# A nanobody against bacterial tRNA-specific adenosine deaminase

The starting design was a nanobody lying along an exposed strand and the following loop of bacterial tRNA-specific adenosine deaminase. All structures and changes in binding described here were computed, not measured.

Target: MAEALEEARQAAEVGEIPVGAVLVRAGQIIARAHNARELDKDPTAHAELIVMREAAVLLGDWRLNECTLYVTLEPCFMCAGGIVNARVGTLVYGASDPKAGAVGSLGNVVADPRLNHRPDVIGGVGEAASADLLRTFFRARRKGGELGPRGRPDAAAGATEGRPGPA

Starting nanobody: QVQLQESGGGLVQAGGSLRLSCAASGSIVSISPVTWYRQAPGKQREWVATMFKDGELLYASSVEGRFTLSRDNAKNTVYLQMNSLKPEDTAVYYCNLSRRGEQYWGQGTQVTVSS

The predicted pose of the binder on its target:
């Protein structure tokens, strides 16, 4: 998890949402990444998908069933689906994501008994550090050009349901 | 069907020690991750430590150097040795075992650390 947190910190330094991931096989880190949506201009460039793709290339196999995925934030629906499709053996995540998480928050894709694969899951690992990094990142963004960190709903959420952009 | 039982909780003075046990039915501890969580009143459940099936150990930074995981595969039991206990360690401690989409929880054991 410390290596995934380091990737998350690097994401923050380049203006990405600070989510990091590593994939481990046989005790060895075989891929590491952070979110890269802005950098790569790719809406699917989440840390989890990047490391799973890189590991599959390295291993020459799309199956990652002997791998452990460490990620600093609870996977969203897209990444949770990818985890199932890749047959990831074990998922370790840090902070819960009550707004977008698909490993227990909004739903639980990786535990659905109707699917043909379900990883072992360990949540909350380094949650405080992961959550703090995210809070610091978003507060810095709000302070730099928005309403500030006073705890009121952001204007987009409170004024215009589904309206994009800053208030 | 796996059943977990925690034991070893109690009241202890700050600086003291306790050893928690998590006994599982069947020989599953050596082939599945076993995790300790804790929950203080009015707080969210907090990850404490995990033992992976290959014997790798992870600890929360708040307990590292003070808490030690071990296991006895013959007894199908994982232990959490808690040293240098602080009042902040007061919580109900839960054992969790994750296997193939199933999450198994024990009933919890209360640890109270008085100052």
């Amino acid at each position: 998890m410390a290596e995934a947190l380091e990737e998350a910190r690097q994401a923050a330094e380049v203006g990405e949402i600070p989510v990091g991931a590593v994939l481990v096989r046989a005790g060895q880190i075989i891929a590491r990444a952070h979110n890269a949506r802005e950098l790569d201009k790719d809406p699917t460039a989440h840390a989890e998908l990047i490391v799973m793709r890189e590991a599959a290339v390295l291993l020459g196999d799309w199956r990652l069933n002997e791998c452990t995925l460490y990620v600093t934030l609870e996977p969203c629906f897209m990444c949770a689906g990818g985890i199932v499709n890749a047959r990831v053996g074990t998922l370790v995540y840090g902070a819960s994501d009550p707004k977008a998480g698909a490993v227990g928050s909004l739903g639980n894709v990786v535990a659905d008994p109707r699917l043909n694969h379900r990883p072992d899951v360990i949540g909350g690992v380094g949650e405080a550090a992961s959550a703090d990094l995210l809070r610091t990142f978003f507060r810095a963004r709000r302070k730099g050009g928005e309403l500030g960190p006073r705890g009121r709903p952001d204007a987009a959420a409170g004024a215009t349901e589904g309206r994009p952009g800053p208030a | 069907q796996v059943q977990l039982q925690e034991s070893g909780g109690g009241l202890v003075q700050a600086g003291g020690s306790l050893r928690l046990s998590c006994a599982a039915s069947g020989s599953i501890v050596s082939i599945s991750p076993v995790t300790w969580y804790r929950q203080a009143p009015g707080k969210q459940r907090e990850w404490v430590a995990t033992m992976f099936k290959d014997g790798e150990l992870l600890y929360a930074s708040s307990v590292e150097g003070r808490f030690t995981l071990s296991r006895d595969n013959a007894k199908n039991t994982v232990y959490l040795q808690m040293n240098s206990l602080k009042p902040e360690d007061t919580a109900v401690y839960y054992c969790n075992l994750s296997r193939r989409g199933e999450q198994y929880w024990g009933q919890g054991t209360q640890v109270t650390v008085s100052s």

Residues are numbered sequentially along each chain, not by an antibody scheme, and all substitutions are in the binder.

Binder Ser98 and Gln103 hydrogen-bonded to the backbone of target Val121, and binder Tyr37 to that of target Gly123. The backbone of binder Arg100 bonded to target Asp120. Around these polar contacts, binder Pro33 rested on target Asp120 and Ile122, binder Phe52 on target Val92 and Ile122, and framework Trp47 on target Gly124 and Val125.

## 1. Positions 33 and 52

The first variant changed Pro33 to Asn and Phe52 to Ile, replacing two rings that lay against target Ile122. The modelled interaction got stronger, and this became the current lead.

Asn33 kept that contact and hydrogen-bonded to target Asp120, while Ile52 only grazed the surface. Binder Thr50 now reached target Ile122, binder Glu56 bonded to target Tyr70, and binder Trp47 extended to target Gly126. Removing the phenyl ring may have let its neighbours settle closer, although neither substitution was tested alone.

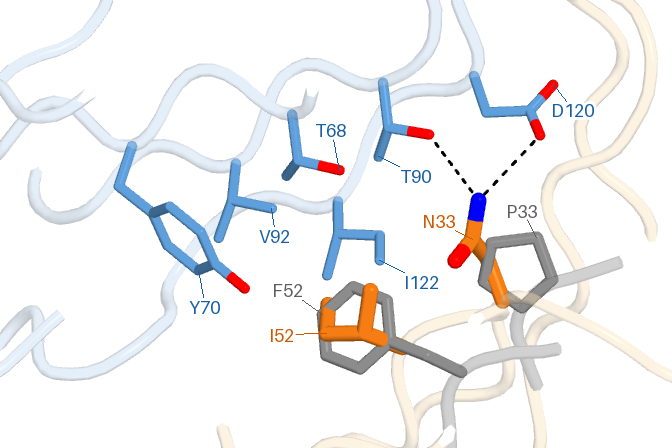
Pro33 to Asn and Phe52 to Ile, with old side chains gray, new ones orange, and target residues including Tyr70, Asp120 and Ile122 blue. Here and below, any dashes link polar atoms that lie close in one sampled model; only those that persist from model to model count as bonds in the text.

## 2. Positions 54 and 100

Asp54 to Tyr altered a residue with no steady contact, and Arg100 to Glu one whose backbone bonded to target Asp120. The pair weakened the modelled interaction and was dropped. Tyr54 found no lasting partner and Glu100 kept the backbone bond, so the contacts did not explain the loss.

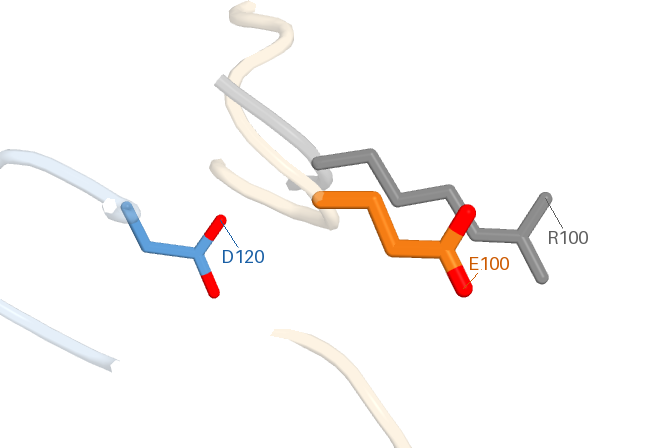
Arg100 to Glu beside target Asp120.

## 3. Positions 35 and 98

Thr35 to Ser removed a methyl group from a residue touching target Ile122, and Ser98 to Pro gave up a hydrogen bond to target Val121. A stronger modelled interaction made this the current lead.

Pro98 lay against target Asp120 and Val121, while Ser35 only brushed target Ile122. The backbones of binder Arg100 and Gly101 lost their bonds to target Asp120. Proline may have compensated by fitting the strand and stiffening CDR3, the third binding loop.

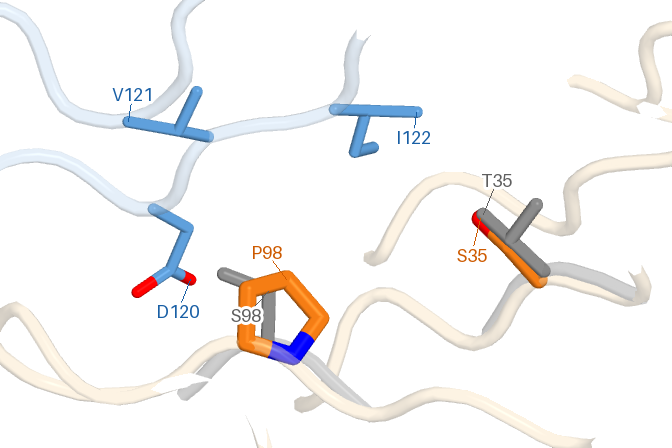
Ser98 to Pro and Thr35 to Ser with target Asp120, Val121 and Ile122.

## 4. Positions 53 and 54

Lys53 to His removed a salt bridge to target Asp120, and Asp54 to Tyr enlarged a residue that skimmed target Val24 and Gly27. The modelled interaction strengthened, and both were carried forward.

His53 hydrogen-bonded to target Thr68. Tyr54 covered target Val24 and Gly27 and bonded to target Tyr70, although binder Asn33 lost its hydrogen bonds. Tyrosine had found no such seat in variant 2, which suggested that its fit depended on the surrounding residues.

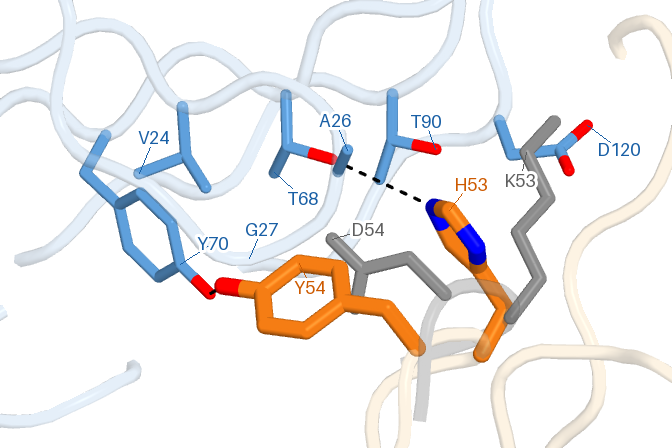
Asp54 to Tyr and Lys53 to His among target Val24, Gly27, Thr68, Tyr70 and Asp120.

## 5. Positions 54 and 98

Tyr54 to Ser removed the ring over target Val24 and Gly27, and Pro98 to Asn the ring against target Asp120 and Val121. The modelled interaction became much weaker, leaving the current lead in place. No reliable pose emerged, perhaps because two separate patches of packing were disturbed at once.

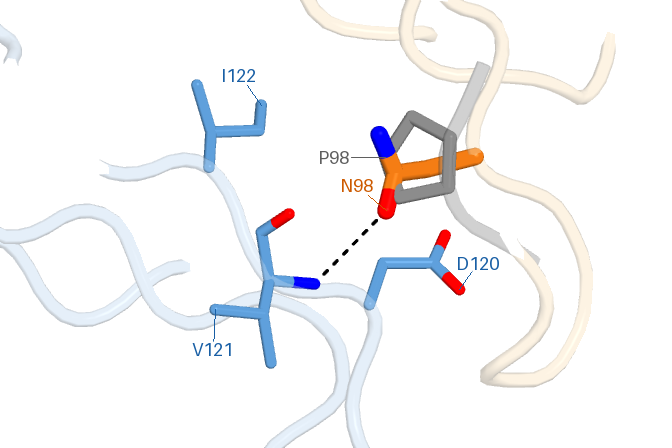
Pro98 to Asn with target Asp120, Val121 and Ile122.

## 6. Positions 52 and 100

Ile52 to Ser shortened a side chain lightly touching target Tyr70, Val92 and Ile122, and came with Arg100 to Glu beside target Asp120. This variant was discarded, its modelled interaction far weaker.

Glu100 kept the backbone bond, but Ser52 made no steady contact, and binder Trp47, Thr50 and His53 each lost one. Isoleucine may have supported its neighbours, though Glu100 could also have contributed to the loss.

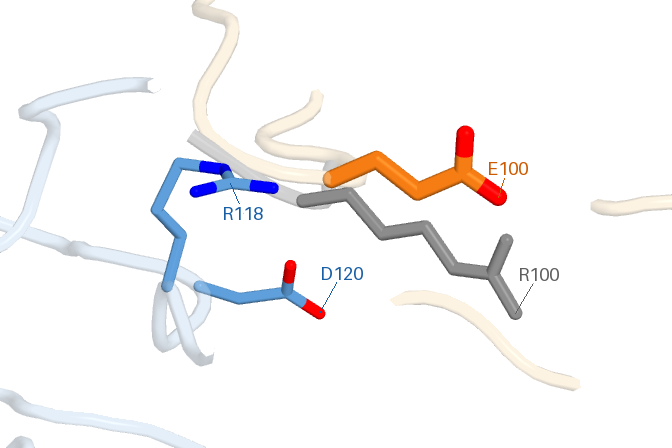
Arg100 to Glu near target Arg118 and Asp120.

## 7. Positions 33 and 56

Asn33 to Pro restored the original residue over target Ile122, while Glu56 to Met removed a hydrogen-bond partner of target Tyr70. The modelled interaction weakened sharply, and neither was kept. The binder could not be placed with confidence. Since proline had been accommodated at the start, the lost glutamate or the changed surroundings may have mattered.

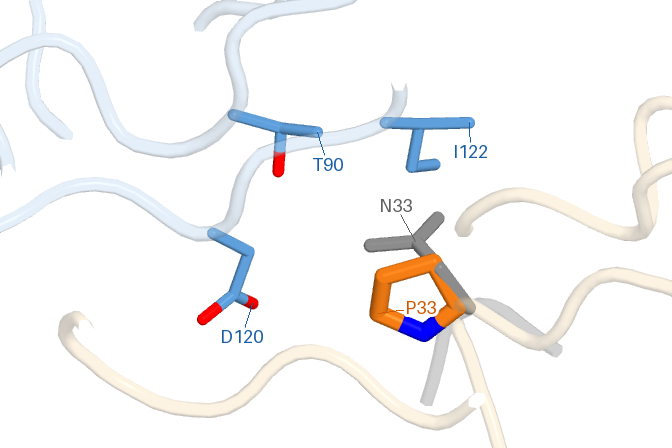
Asn33 to Pro with target Thr90, Asp120 and Ile122.

## 8. Positions 54 and 99

Tyr54 to Ala cut back the side chain meeting target Val24, Gly27 and Tyr70, and Arg99 to Lys altered one that grazed target Asp120. The result was a weaker modelled interaction, so the current lead stood.

Ala54 held no steady contact, and binder His53 lost its bond to target Thr68. Lys99 behaved much like arginine, making the missing ring the likelier cause.

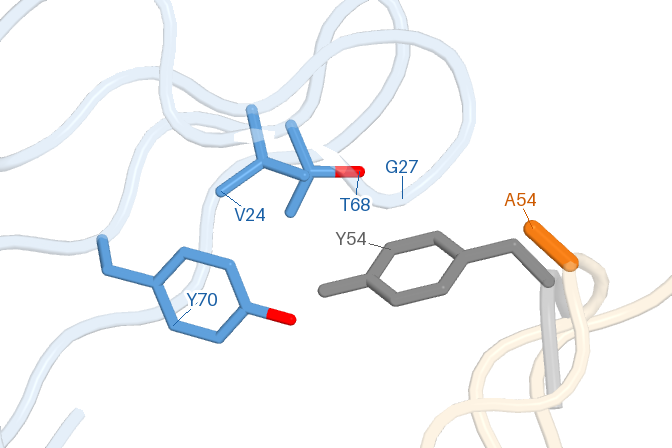
Tyr54 to Ala with target Val24, Gly27, Thr68 and Tyr70.

## 9. Positions 54 and 99

Tyr54 to Ile and Arg99 to Tyr replaced the same residues, one seated by target Tyr70 and the other at the fringe of target Asp120. The modelled interaction got much weaker, and both were set aside.

Ile54 scarcely reached target Val24 and Gly27, Tyr99 stayed peripheral, and binder His53 and Arg100 lost their hydrogen bonds. Hydrophobicity alone apparently could not replace tyrosine's flat ring and hydroxyl.

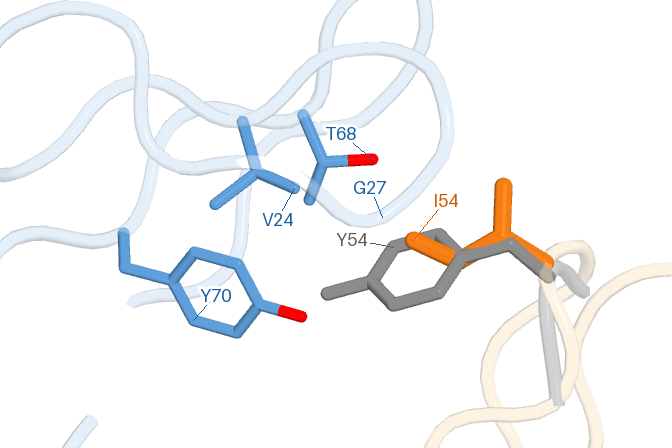
Tyr54 to Ile with target Val24, Gly27, Thr68 and Tyr70.

## 10. Position 33

Asn33 to Arg was a single substitution over target Ile122. It greatly weakened the modelled interaction and was not retained. No dependable pose was found, but a long, charged side chain plausibly needed more room than this site offered.

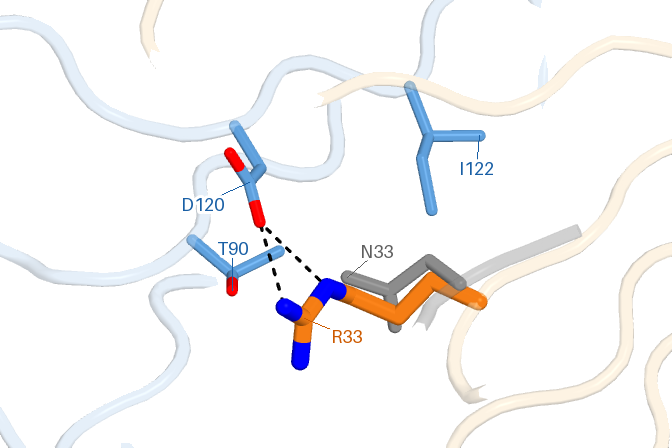
Asn33 to Arg with target Thr90, Asp120 and Ile122.

## 11. Positions 33 and 100

Asn33 to Leu made the contact with target Ile122 nonpolar, and Arg100 to Gln removed a charge beside target Asp120. With the modelled interaction far weaker, the current lead was unchanged.

Leu33 lay on target Asp120 and Ile122, and Gln100 kept the backbone bond. However, binder Tyr54 traded target Val24 and Tyr70 for Ala26, and binder His53 lost target Thr68. Leucine may have displaced the neighbouring loop.

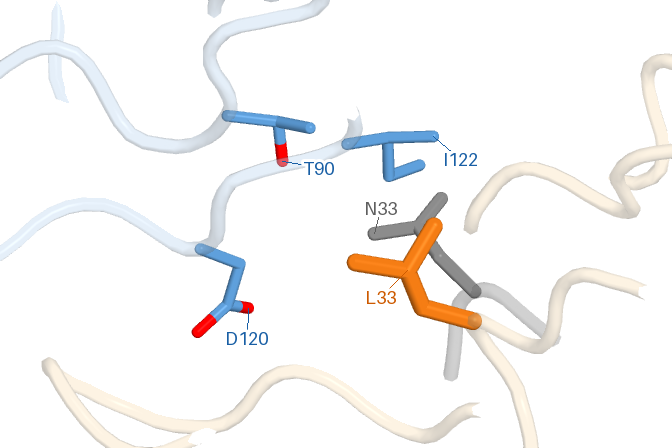
Asn33 to Leu with target Thr90, Asp120 and Ile122.

## 12. Position 100

Arg100 to Asp reversed the charge of a residue bonded through its backbone to target Asp120. The modelled interaction grew stronger, and the variant became the current lead.

The backbone bond persisted, so the contacts offered no clear explanation. An acid might suit nearby target Arg118, but both variants containing Glu100 had fared worse, whether through its extra length or their other substitutions.

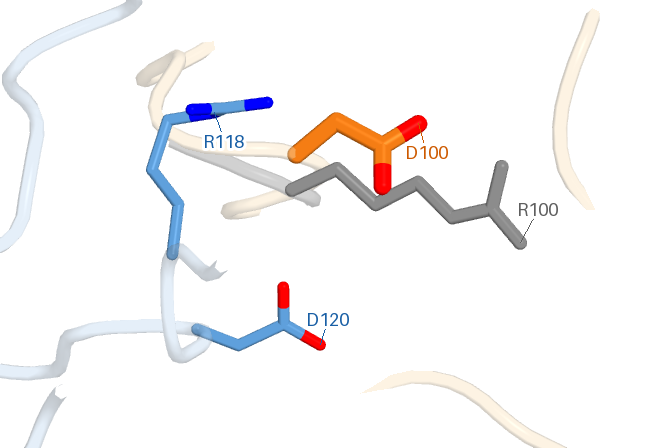
Arg100 to Asp near target Arg118 and Asp120.

## 13. Positions 54 and 98

Tyr54 to Asp and Pro98 to Ser restored two starting residues. The tyrosine had met target Val24, Gly27, Thr68 and Tyr70, and the proline target Asp120 and Val121. A much weaker modelled interaction ruled the pair out. The pose was uncertain, suggesting that the design had come to depend on one or both rings.

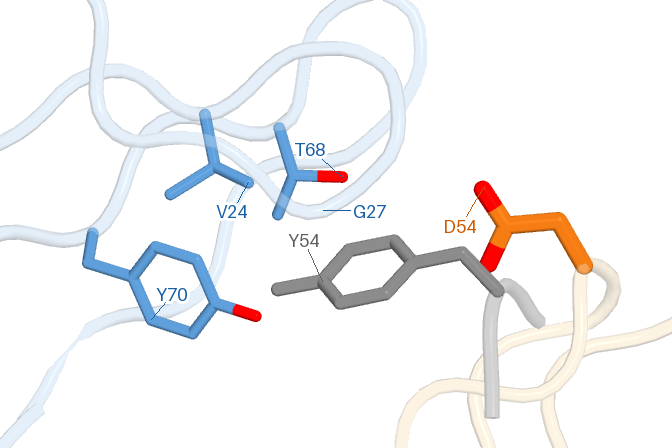
Tyr54 to Asp with target Val24, Gly27, Thr68 and Tyr70.

## 14. Position 101

Gly101 to Asp added a side chain where the binder skimmed target Ala111, Arg118 and Pro119. The modelled interaction weakened greatly, and glycine stayed.

Asp101 only brushed target Arg118, forming no salt bridge. Binder Leu58 gained contacts, but binder Asn33, Tyr37 and Trp47 lost theirs with target Ile122, Gly123 and Gly124, respectively. Glycine's small size or backbone freedom probably helped keep the binder aligned.

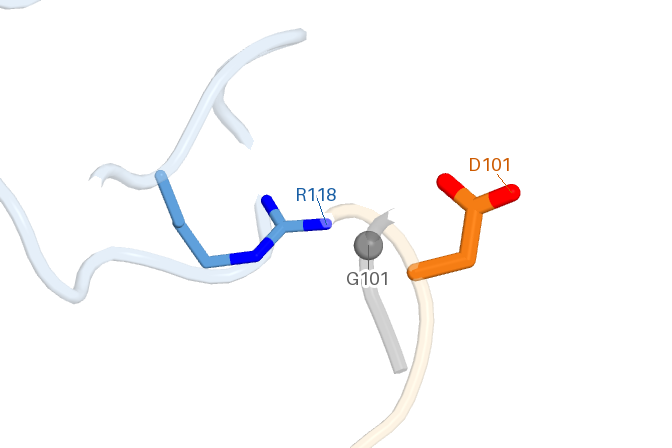
Gly101 to Asp near target Arg118, with the old binder laid onto the new pose.

## 15. Positions 54 and 98

Tyr54 to Phe removed the hydroxyl from a residue bonded to target Tyr70, and Pro98 to Asp replaced the ring against target Asp120 and Val121. The modelled interaction was far weaker, and neither was adopted. No trustworthy pose remained. Repulsion from target Asp120 was plausible, but could not be separated from the loss of the proline or hydroxyl.

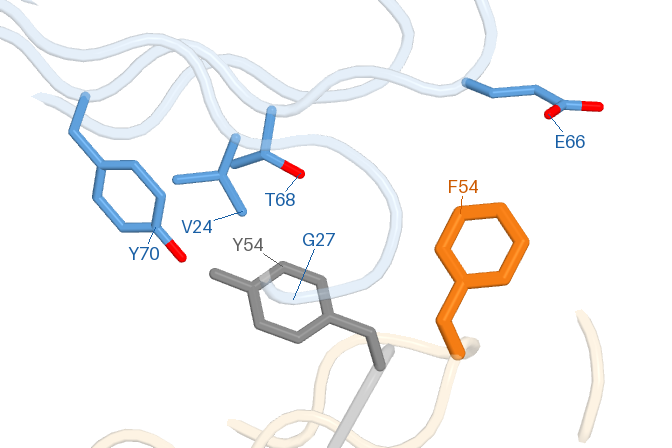
Tyr54 to Phe with target Val24, Gly27, Glu66, Thr68 and Tyr70.

## 16. Position 98

Pro98 to Val exchanged the ring on target Asp120 and Val121 for a branched side chain of similar size. This alone made the modelled interaction much weaker, so proline remained.

Val98 touched target Asp120 but no longer Val121, and new bonds to that aspartate from binder Asn33 and Gly101 did not compensate. Proline's shape and backbone restraint seemed to matter more than its nonpolar character.

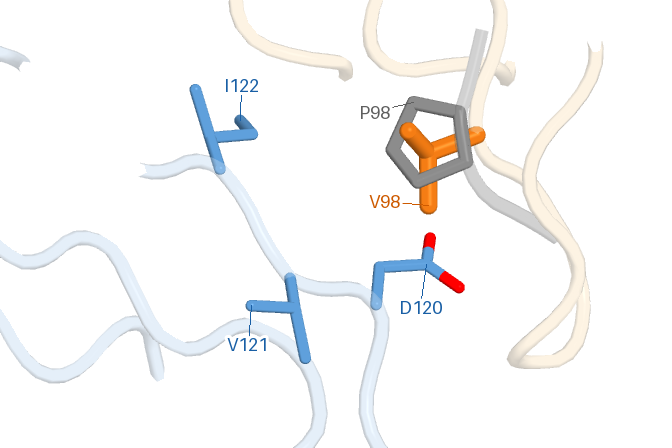
Pro98 to Val with target Asp120, Val121 and Ile122.

## 17. Positions 52 and 53

Ile52 to Met and His53 to Tyr changed two lightly engaged residues, the first near target Tyr70, Val92 and Ile122, the second by now only grazing target Thr68 and Thr90. The modelled interaction came out far weaker, and the current lead held.

Met52 reached target Ile122 as binder Thr50 lost it. Tyr53 brushed target Glu66 and Thr68 as binder Tyr54 lost the latter. The longer side chains may simply have displaced their neighbours.

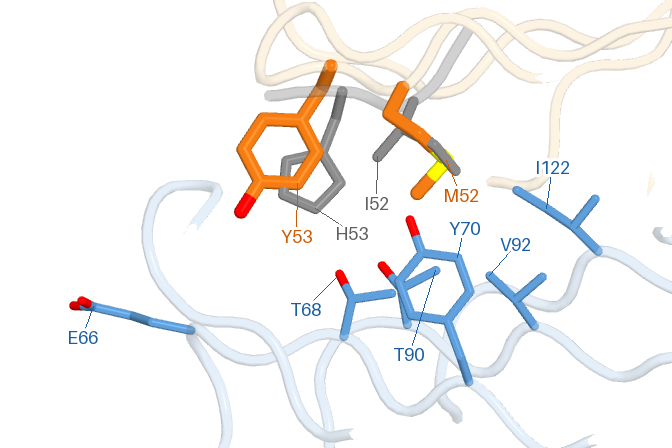
Ile52 to Met and His53 to Tyr among target Glu66, Thr68, Tyr70 and Ile122.

## The final design and what the predictions favored

Variant 12 was the best overall, with a confidently predicted interface and a much stronger modelled interaction than the start. It carried Asn33, Ser35, Ile52, His53, Tyr54, Pro98 and Asp100.

Final nanobody: QVQLQESGGGLVQAGGSLRLSCAASGSIVSISNVSWYRQAPGKQREWVATMIHYGELLYASSVEGRFTLSRDNAKNTVYLQMNSLKPEDTAVYYCNLPRDGEQYWGQGTQVTVSS

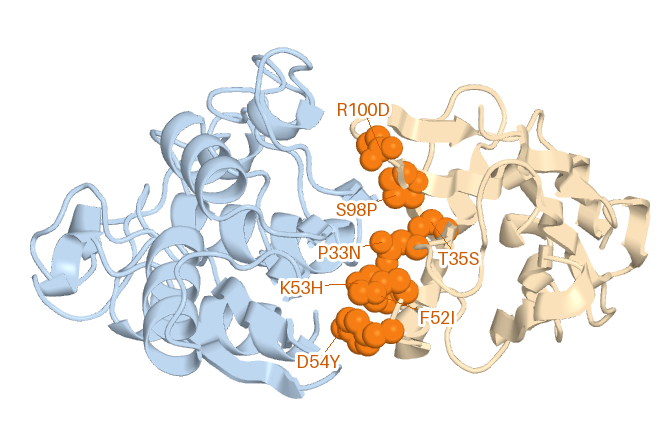
The final complex, with the target pale blue, the binder pale orange and the side chains that differ from the start as orange spheres.

The predictions favored a binder that closely followed the target from Asp120 to Gly126. Binder Tyr37 and Gln103 supplied hydrogen bonds to its backbone, while binder Pro98, Thr50 and Trp47 provided packing. Binder position 33 suited a compact amide, which in the final design touched target Ile122 and bonded to target Thr90. Binder position 100 bonded through its backbone and did best as aspartate. On the adjoining strands, the predictions favored tyrosine at binder position 54, covering target Val24, Gly27 and Thr68 and joining binder Glu56 in bonding to target Tyr70.

Single substitutions in the binder argued most directly against arginine at 33, valine at 98 and aspartate at 101. Paired ones also discouraged replacing Tyr54 or disturbing Ile52 and His53, whose light contacts may have understated their role in positioning other residues.